Substitutions in a Nanobody Against an Anti-Sigma Factor Antagonist

The target is an anti-sigma factor antagonist from Amycolatopsis, and the sequence shown may be only one domain of it.

Target sequence: MSLIPASMPQDLTLTDEVLGDVAVIHVAGDVDQVSCEPISARVSASLEQGVSTVLDLTAVRFLGSAGLSLLVAARTTARLFGAGFVIVADKPVVLRPVELTGLAPILPITSTLTAALSRITEPT

Starting design, a nanobody numbered sequentially along the chain as shown: EVQLVESGGGLVQTGDSLRLSCAASGSTFGIKLMAWFRQAPGKQRELVARVLSDGSTKYADFAKVRFTISRDTAKQTVYLQMSSLRPEDTAVYYCAVLIGHTVYWGQGTQVTVSS

Predicted starting complex, target first:
Amino acid sequence: MSLIPASMPQDLTLTDEVLGDVAVIHVAGDVDQVSCEPISARVSASLEQGVSTVLDLTAVRFLGSAGLSLLVAARTTARLFGAGFVIVADKPVVLRPVELTGLAPILPITSTLTAALSRITEPT
Amino acid sequence: EVQLVESGGGLVQTGDSLRLSCAASGSTFGIKLMAWFRQAPGKQRELVARVLSDGSTKYADFAKVRFTISRDTAKQTVYLQMSSLRPEDTAVYYCAVLIGHTVYWGQGTQVTVSS
């Protein structure tokens, strides 16, 4: 399918909003090797400005190994720039790969956006 | 692709100073920043300081007064000057660099501050 702009994969939707001083990035669709680039670019742009960022994955239908690498890199980038970073995920499509790879203890995951916003304002 | 080698750690006494260094080699084109993290036993790894390619710096609150990060761009080397060391500073100190969206880590150097 070639009806989508070259900068956005066919099955990916990104939408942004700002809640307080926190950037919230909503991801819908498949997170794979191709779709990770626009997600990484948007998340990195926010974090590199020192803006605390919530990455909402509740509408993700697939999370591949490139997506897991993206989450780990985003967490480290947040720490490098002094920004908060929290992931929202409530479905096995995200939670299972995180558990199977042993990343659950190091990735900051909450089940709801409300919980993520509460967590991101606490000292790490 | 990128190799990071830390040095300068060791056992010191409270009040002492240490200078850590980390040399980056290999595919070092496009380094956006260089940084120091530390990890004390039983704690999460935490940022100490970072320096951007334009020379600007940022420090964790605990490091602002006692530690100084600096970079030698010609050597692709980052330094951490630590002064007035305390037992609480005991940790493994890790060098990190950001290239693109990937963070590369050194293997760490131990700093132990005895009381």

Every structure and every binding outcome described here was computed by a model, and none was measured.

Trial 1 combined two substitutions in the starting design: arginine 50 to serine, in the second binding loop (CDR2), and isoleucine 99 to valine, in the third (CDR3). The pair was disfavored by the calculation, so the starting design remained the best design so far. Arg50 had packed against the target's Leu80, while Ile99 had made no steady contact with the target. With both changes in place, the model no longer settled on a clear way for the binder to dock. Serine is much shorter than arginine, so lost reach toward Leu80 is a possible reason, though the two changes were not separated.

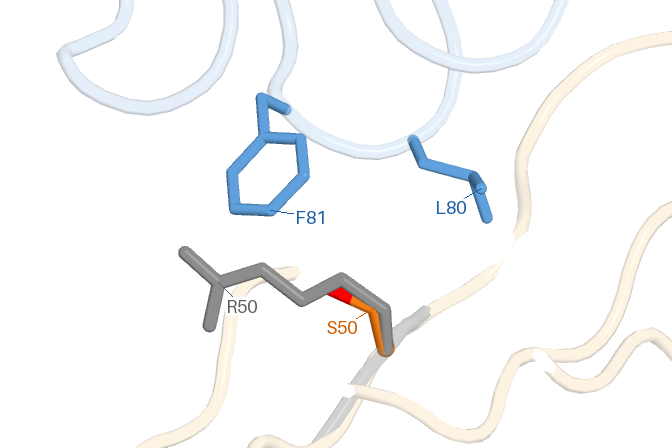
Arginine 50 to serine, laid onto the earlier design's pose, with the old side chain in gray, the new one in orange, and the target's Leu80 and Phe81 in blue. Dashes in these pictures mark polar contacts in a single prediction; the description keeps to bonds found in a majority of the models.

Trial 2 made a single substitution in CDR3, leucine 98 to phenylalanine. Predicted affinity fell, and the starting design was kept. Leu98 had packed against the target's Phe81. The phenylalanine variant gave no docked arrangement that could be trusted, so its new contacts cannot be described. Phenylalanine is bulkier than leucine, and a shortage of room may be the reason.

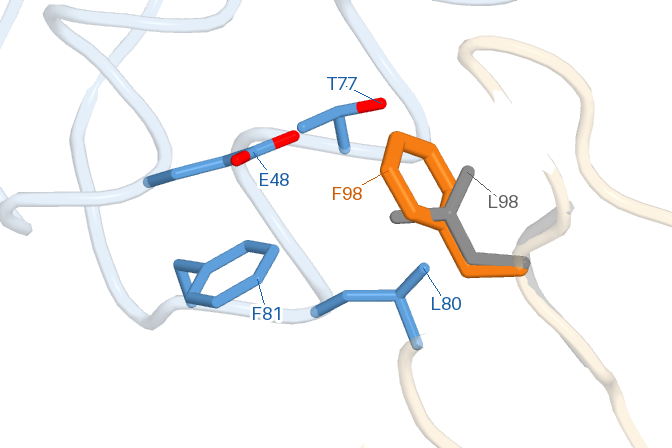
Leucine 98 to phenylalanine, laid onto the earlier design's pose, near the target's Glu48, Thr77, Leu80 and Phe81.

Trial 3 changed two residues of the starting design together: leucine 33 to valine, in the first binding loop (CDR1), and leucine 52 to methionine, in CDR2. Predicted affinity rose by a large margin, and both substitutions were carried forward. The contacts at the two positions hardly changed in kind. Val33, like the leucine before it, packed against the target's Leu80 and Phe81, and Met52 still packed against Phe81. Elsewhere, the side chain of the binder's Gln44 gained a hydrogen bond to the backbone of the target's Pro105. That added bond may have contributed, but the trial does not show which substitution mattered more.

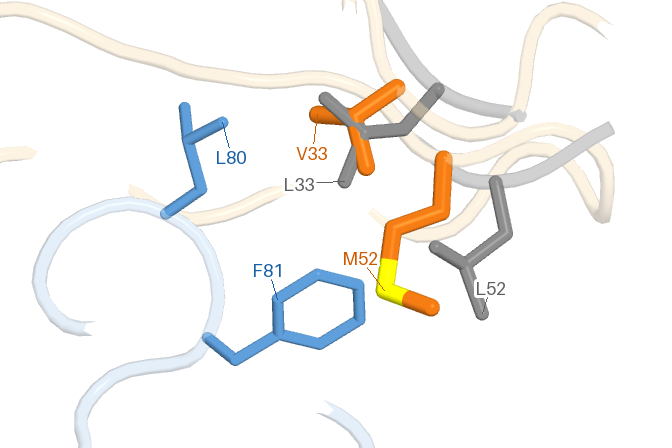
Leucine 33 to valine and leucine 52 to methionine, beside the target's Leu80 and Phe81.

Trial 4 replaced phenylalanine 29 with serine, in CDR1. The calculation favored this single substitution, and it joined the best design so far. Neither the phenylalanine nor the serine made a steady contact with the target, so the contacts do not explain the gain.

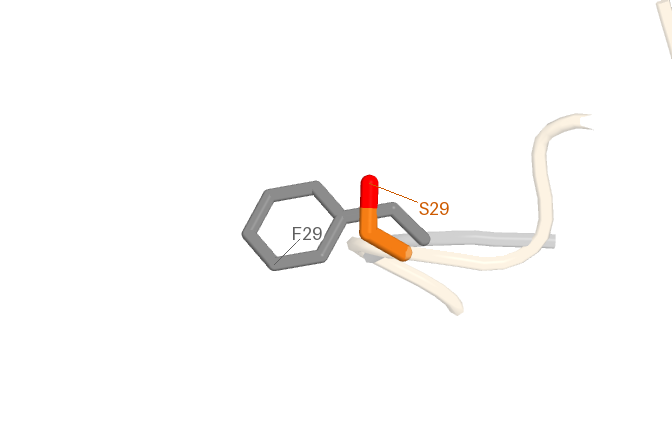
Phenylalanine 29 to serine, at a site where no target residue is close enough to be drawn.

Trial 5 paired alanine 35 to threonine, in CDR1, with arginine 50 to glycine, in CDR2. The result was strongly disfavored, and neither change was kept. In the best design so far, Ala35 only grazed the target's Leu80, whereas Arg50 packed against Leu80 and its side chain also hydrogen-bonded to that residue's backbone. The variant had no dependable docked arrangement. Glycine has no side chain with which to replace the arginine's contacts, which may be part of the reason, but the threonine could have contributed too.

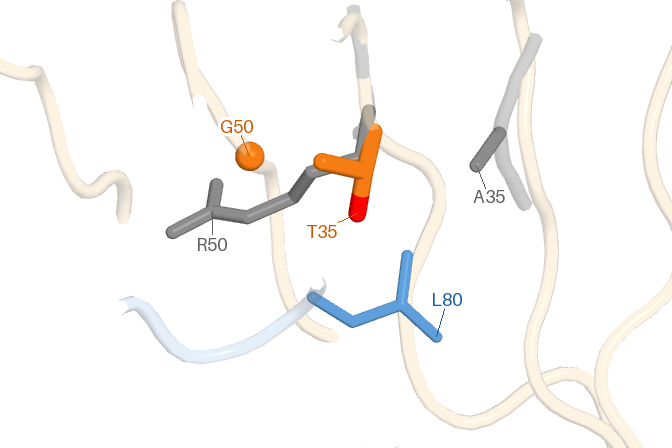
Alanine 35 to threonine and arginine 50 to glycine, near the target's Leu80.

Trial 6 brought in two phenylalanines, arginine 50 to phenylalanine in CDR2 and histidine 101 to phenylalanine in CDR3. Predicted affinity fell sharply, and the best design so far stood. Arg50 had held Leu80 through packing and a hydrogen bond. His101 had packed against the target's Ser40, Ala41 and Ser44 and hydrogen-bonded to its Glu37. Once both were replaced, the model could not place the binder with any certainty. A phenylalanine side chain cannot form ordinary hydrogen bonds, so the loss of two polar contacts is a plausible reason, with no way to divide the blame.

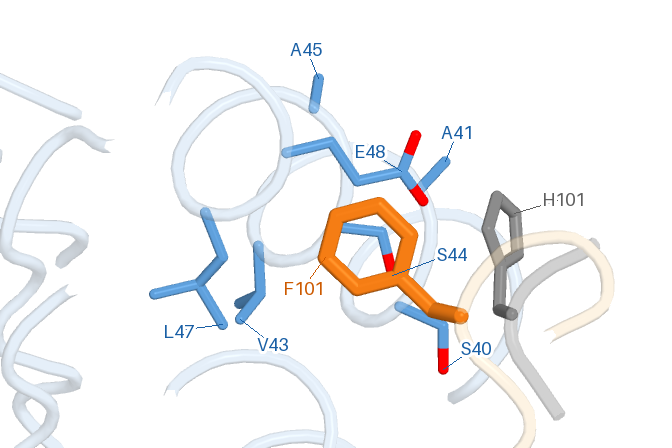
Histidine 101 to phenylalanine, laid onto the earlier design's pose, near target residues including Ser40, Ala41 and Ser44.

Trial 7 tested alanine 35 to arginine, alone, in CDR1. It was disfavored by a wide margin, and alanine stayed. Ala35 had made only slight contact with the target's Leu80, and the arginine variant yielded no clear docked position. A long, charged side chain probably suits this spot beside a nonpolar leucine poorly, where a very small one had been accommodated.

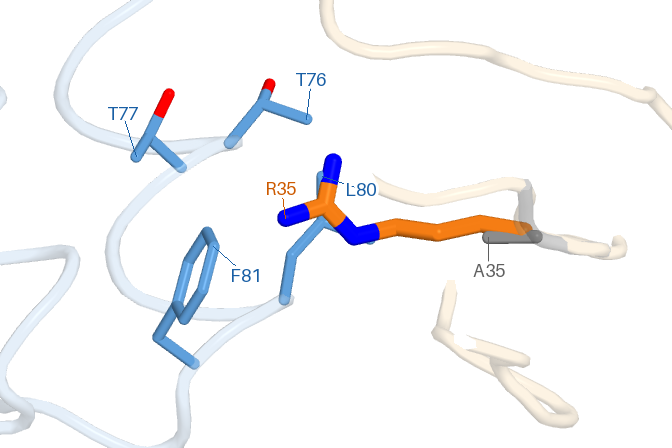
Alanine 35 to arginine, laid onto the earlier design's pose, near the target's Thr76, Thr77, Leu80 and Phe81.

Trial 8 shortened a CDR1 side chain, valine 33 to alanine. Predicted affinity dropped steeply, and valine was retained. Val33 had packed against the target's Leu80 and Phe81, while Ala33 made only faint contact with either. Two neighbors in the binder picked up new packing, Phe37 against the target's Arg79 and Leu98 against Leu80, yet the outcome was still far worse. The likely reason is that alanine is too small to fill the space valine had occupied.

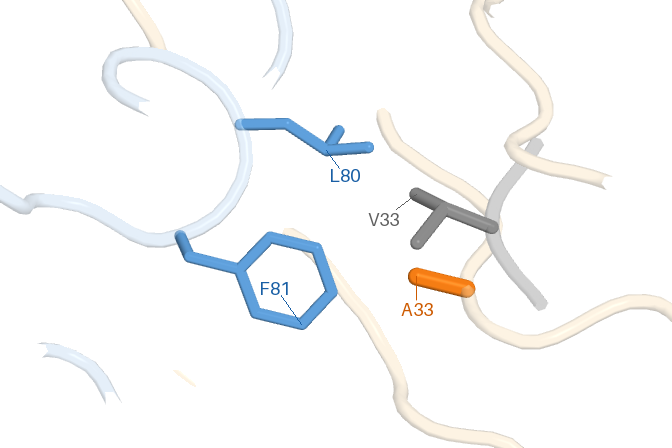
Valine 33 to alanine, beside the target's Leu80 and Phe81.

Trial 9 joined two CDR3 substitutions, leucine 98 to methionine and glycine 100 to asparagine. The calculation strongly disfavored them, and the best design so far was unchanged. Met98 in fact touched more of the target than Leu98 had, packing against Glu48 and Leu80 as well as Phe81. Gly100 had only brushed Glu48, and Asn100 made no steady contact. Other parts of the binder shifted: Phe37 gained packing on Arg79 but lost it on Thr76, Lys32 lost its packing on Glu48, and Val33 lost its packing on Leu80. These losses may have outweighed the gains, though the trial cannot say which substitution caused them.

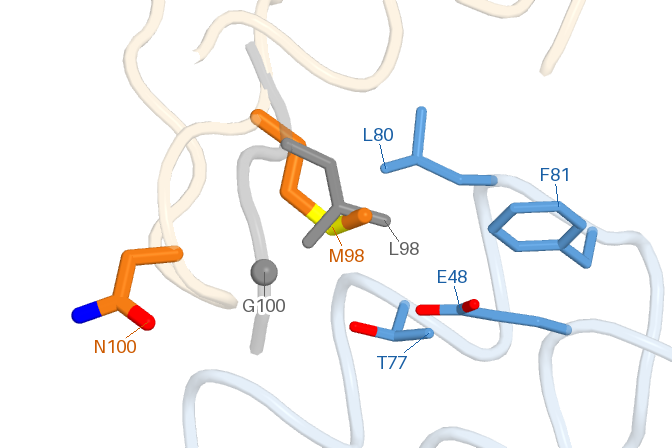
Leucine 98 to methionine and glycine 100 to asparagine, near the target's Glu48, Thr77, Leu80 and Phe81.

Trial 10 made two conservative exchanges, valine 33 to isoleucine in CDR1 and arginine 50 to lysine in CDR2. Predicted affinity nonetheless fell far, and neither exchange was adopted. Val33 had packed on the target's Leu80 and Phe81, and Arg50 had both packed on Leu80 and hydrogen-bonded to its backbone. The double variant had no well-defined docking. Isoleucine is slightly larger than valine, and lysine keeps arginine's positive charge but not its shape, so either fit may have suffered.

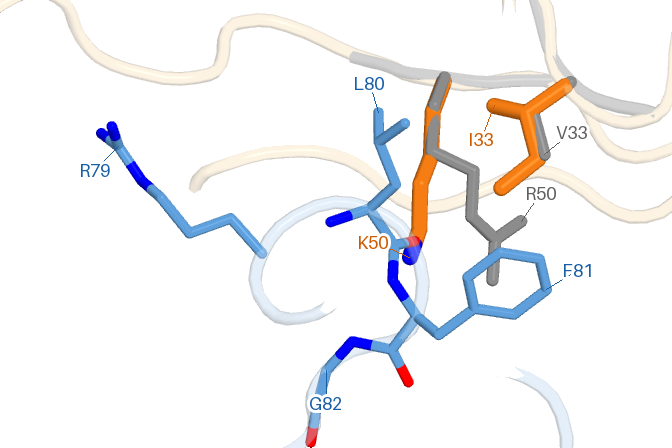
Valine 33 to isoleucine and arginine 50 to lysine, laid onto the earlier design's pose, near the target's Arg79, Leu80, Phe81 and Gly82.

Trial 11 altered adjacent CDR3 residues, glycine 100 to proline and histidine 101 to serine. The pair was heavily disfavored, and both original residues remained. Gly100 had contributed little more than a light touch on the target's Glu48. His101 had done more, packing on Ser40, Ala41 and Ser44 and hydrogen-bonding to Glu37. No reliable arrangement emerged for the variant. Serine is too small to replace histidine's packing, and proline is far stiffer than glycine; either could be responsible.

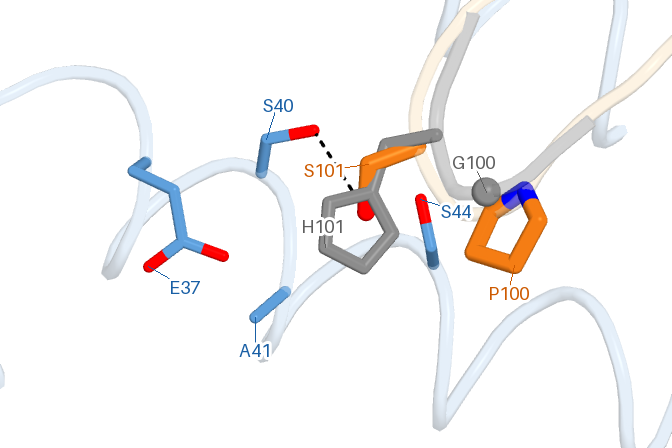
Glycine 100 to proline and histidine 101 to serine, near the target's Glu37, Ser40, Ala41 and Ser44.

Trial 12 put together lysine 32 to arginine, in CDR1, and leucine 98 to tyrosine, in CDR3. Predicted affinity declined greatly, so the best design so far carried on as before. Lys32 had formed a salt bridge with the target's Glu48 and packed against it, and Leu98 had packed on Phe81. Neither contact could be traced in the variant, which lacked a trustworthy docked form. Arginine keeps the positive charge, so the larger, more polar tyrosine may be the heavier burden, but this remains a guess.

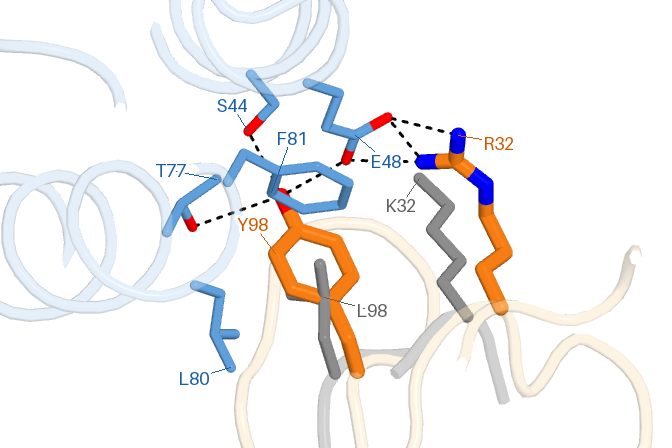
Lysine 32 to arginine and leucine 98 to tyrosine, near the target's Ser44, Glu48, Thr77, Leu80 and Phe81.

Trial 13 changed only arginine 50, in CDR2, to leucine. It was strongly disfavored by the calculation, and arginine was kept. The arginine side chain had packed on the target's Leu80 and hydrogen-bonded to its backbone, and with leucine there the docking became uncertain. Because this was a single substitution, the drop belongs to position 50. A leucine side chain can pack but cannot form a hydrogen bond, which suggests that greasy contact alone is not enough here.

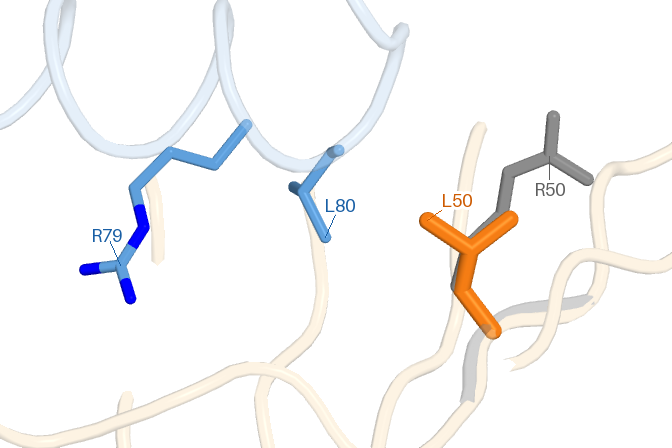
Arginine 50 to leucine, laid onto the earlier design's pose, near the target's Arg79 and Leu80.

Trial 14 made two CDR3 substitutions, histidine 101 to tyrosine and valine 103 to isoleucine. Predicted affinity rose, and both entered the best design so far. Tyr101 kept the packing on the target's Ser40, Ala41 and Ser44 but gave up histidine's hydrogen bond to Glu37. Ile103 packed on Thr76, as valine had. Both new side chains are larger, so fuller packing may have made up for the lost bond, although the two effects were not separated.

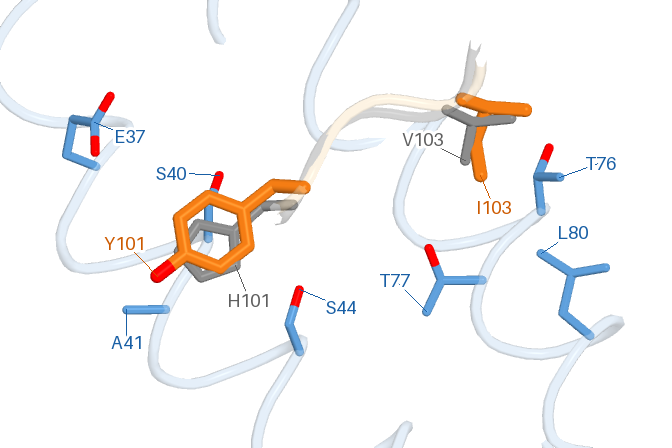
Histidine 101 to tyrosine and valine 103 to isoleucine, near target residues including Glu37, Ser40, Ala41, Ser44 and Thr76.

Trial 15 changed neighboring CDR1 residues, lysine 32 to arginine and valine 33 to tyrosine. The calculation disfavored the pair by a large margin, and neither was kept. Lys32 had paired with the target's Glu48, and Val33 had packed on Leu80 and Phe81. The model found no convincing placement for the variant. Tyrosine is much larger than valine and may not fit, but the lysine change was present as well.

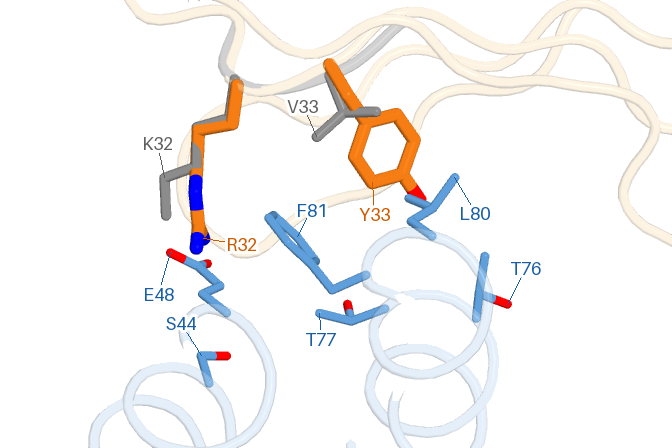
Lysine 32 to arginine and valine 33 to tyrosine, laid onto the earlier design's pose, near target residues including Glu48, Leu80 and Phe81.

Trial 16 combined lysine 58 to glutamate, in CDR2, with leucine 98 to isoleucine, in CDR3. Predicted affinity fell a long way, and the best design so far was left intact. Lys58 had barely reached the target's Phe81 and Gly82, while Leu98 had packed on Phe81. The variant's docking was too uncertain to read. One substitution reversed a charge and the other changed the shape of a side chain without changing its size, and the contacts do not reveal which did the harm.

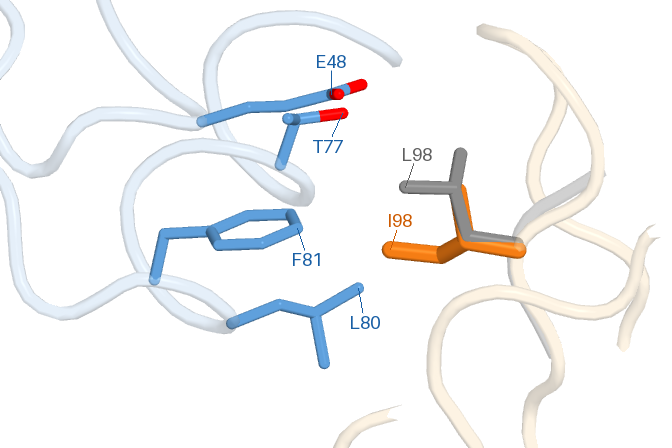
Leucine 98 to isoleucine, laid onto the earlier design's pose, near the target's Glu48, Thr77, Leu80 and Phe81.

Trial 17 replaced valine 33 with phenylalanine, alone, in CDR1. This was strongly disfavored, and valine remained. Valine's packing on the target's Leu80 and Phe81 gave way to an ill-defined docking. Phenylalanine is nonpolar too, so excess size is the likelier reason.

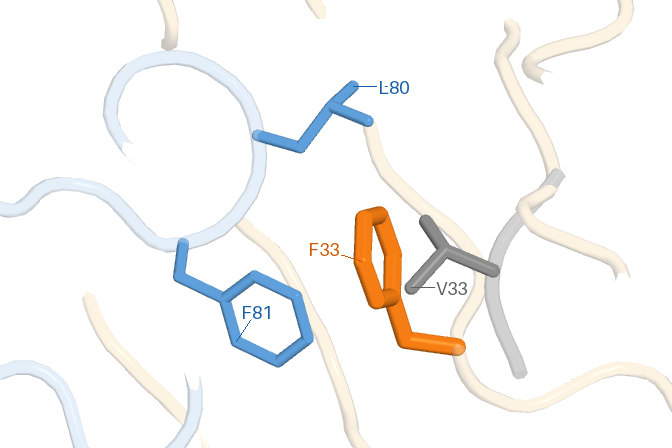
Valine 33 to phenylalanine, beside the target's Leu80 and Phe81.

Trial 18 joined methionine 52 to arginine, in CDR2, with leucine 98 to phenylalanine, in CDR3. Predicted affinity fell severely, and neither was carried forward. Met52 and Leu98 had both packed on the target's Phe81, and the variant offered no firm docked position. Putting a charged side chain in place of a nonpolar one may have hurt, as may the bulkier residue at 98.

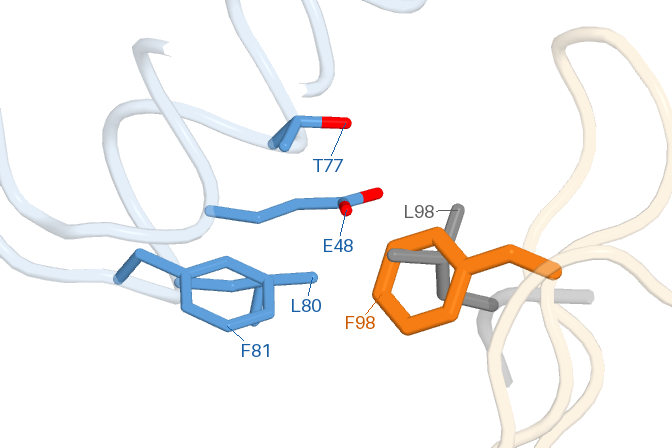
Methionine 52 to arginine and leucine 98 to phenylalanine, near the target's Glu48, Thr77, Leu80 and Phe81.

The overall best was therefore the design from trial 14, which carries valine 33, methionine 52, serine 29, tyrosine 101 and isoleucine 103. Its predicted affinity was far above that of the starting design.

Final design: EVQLVESGGGLVQTGDSLRLSCAASGSTSGIKVMAWFRQAPGKQRELVARVMSDGSTKYADFAKVRFTISRDTAKQTVYLQMSSLRPEDTAVYYCAVLIGYTIYWGQGTQVTVSS

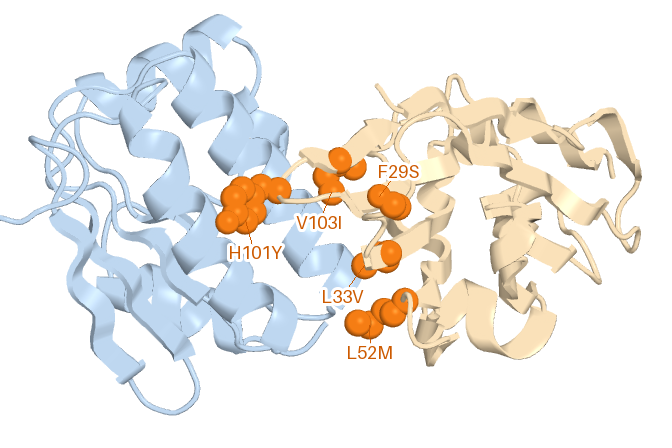
The whole final complex, with the target in pale blue, the binder in pale orange, and the side chains that differ from the starting design as orange spheres.

Taken together, the predictions favor a binder that covers the target's Leu80 and Phe81 with closely fitted nonpolar side chains and surrounds them with a few polar contacts. Position 33 wants a mid-sized nonpolar residue: valine served best, while alanine and phenylalanine, each tested alone, were far worse. Position 50 wants arginine, which packs on Leu80 and hydrogen-bonds to its backbone; leucine alone failed badly, and no other replacement succeeded, though those came with second changes. Position 35, close to Leu80, should stay small, since arginine there was strongly disfavored.

Other preferences are less certain. Leucine at 98 outlasted every alternative, but only phenylalanine was tested by itself, and only in the starting design. Methionine at 52 and tyrosine at 101 with isoleucine at 103 arrived in favored pairs, so their separate worth is unknown. Lysine 32 makes a sensible partner for the target's Glu48, yet arginine was tried there only alongside other changes. Serine at 29 helped without touching the target, a reminder that contacts do not account for everything. Phe37, Gln44, Arg45 and Trp105 also meet the target in the final model, but none was varied. What the predictions advise against most clearly is a side chain too small or too large at 33, a purely nonpolar one at 50, and a long, charged one at 35.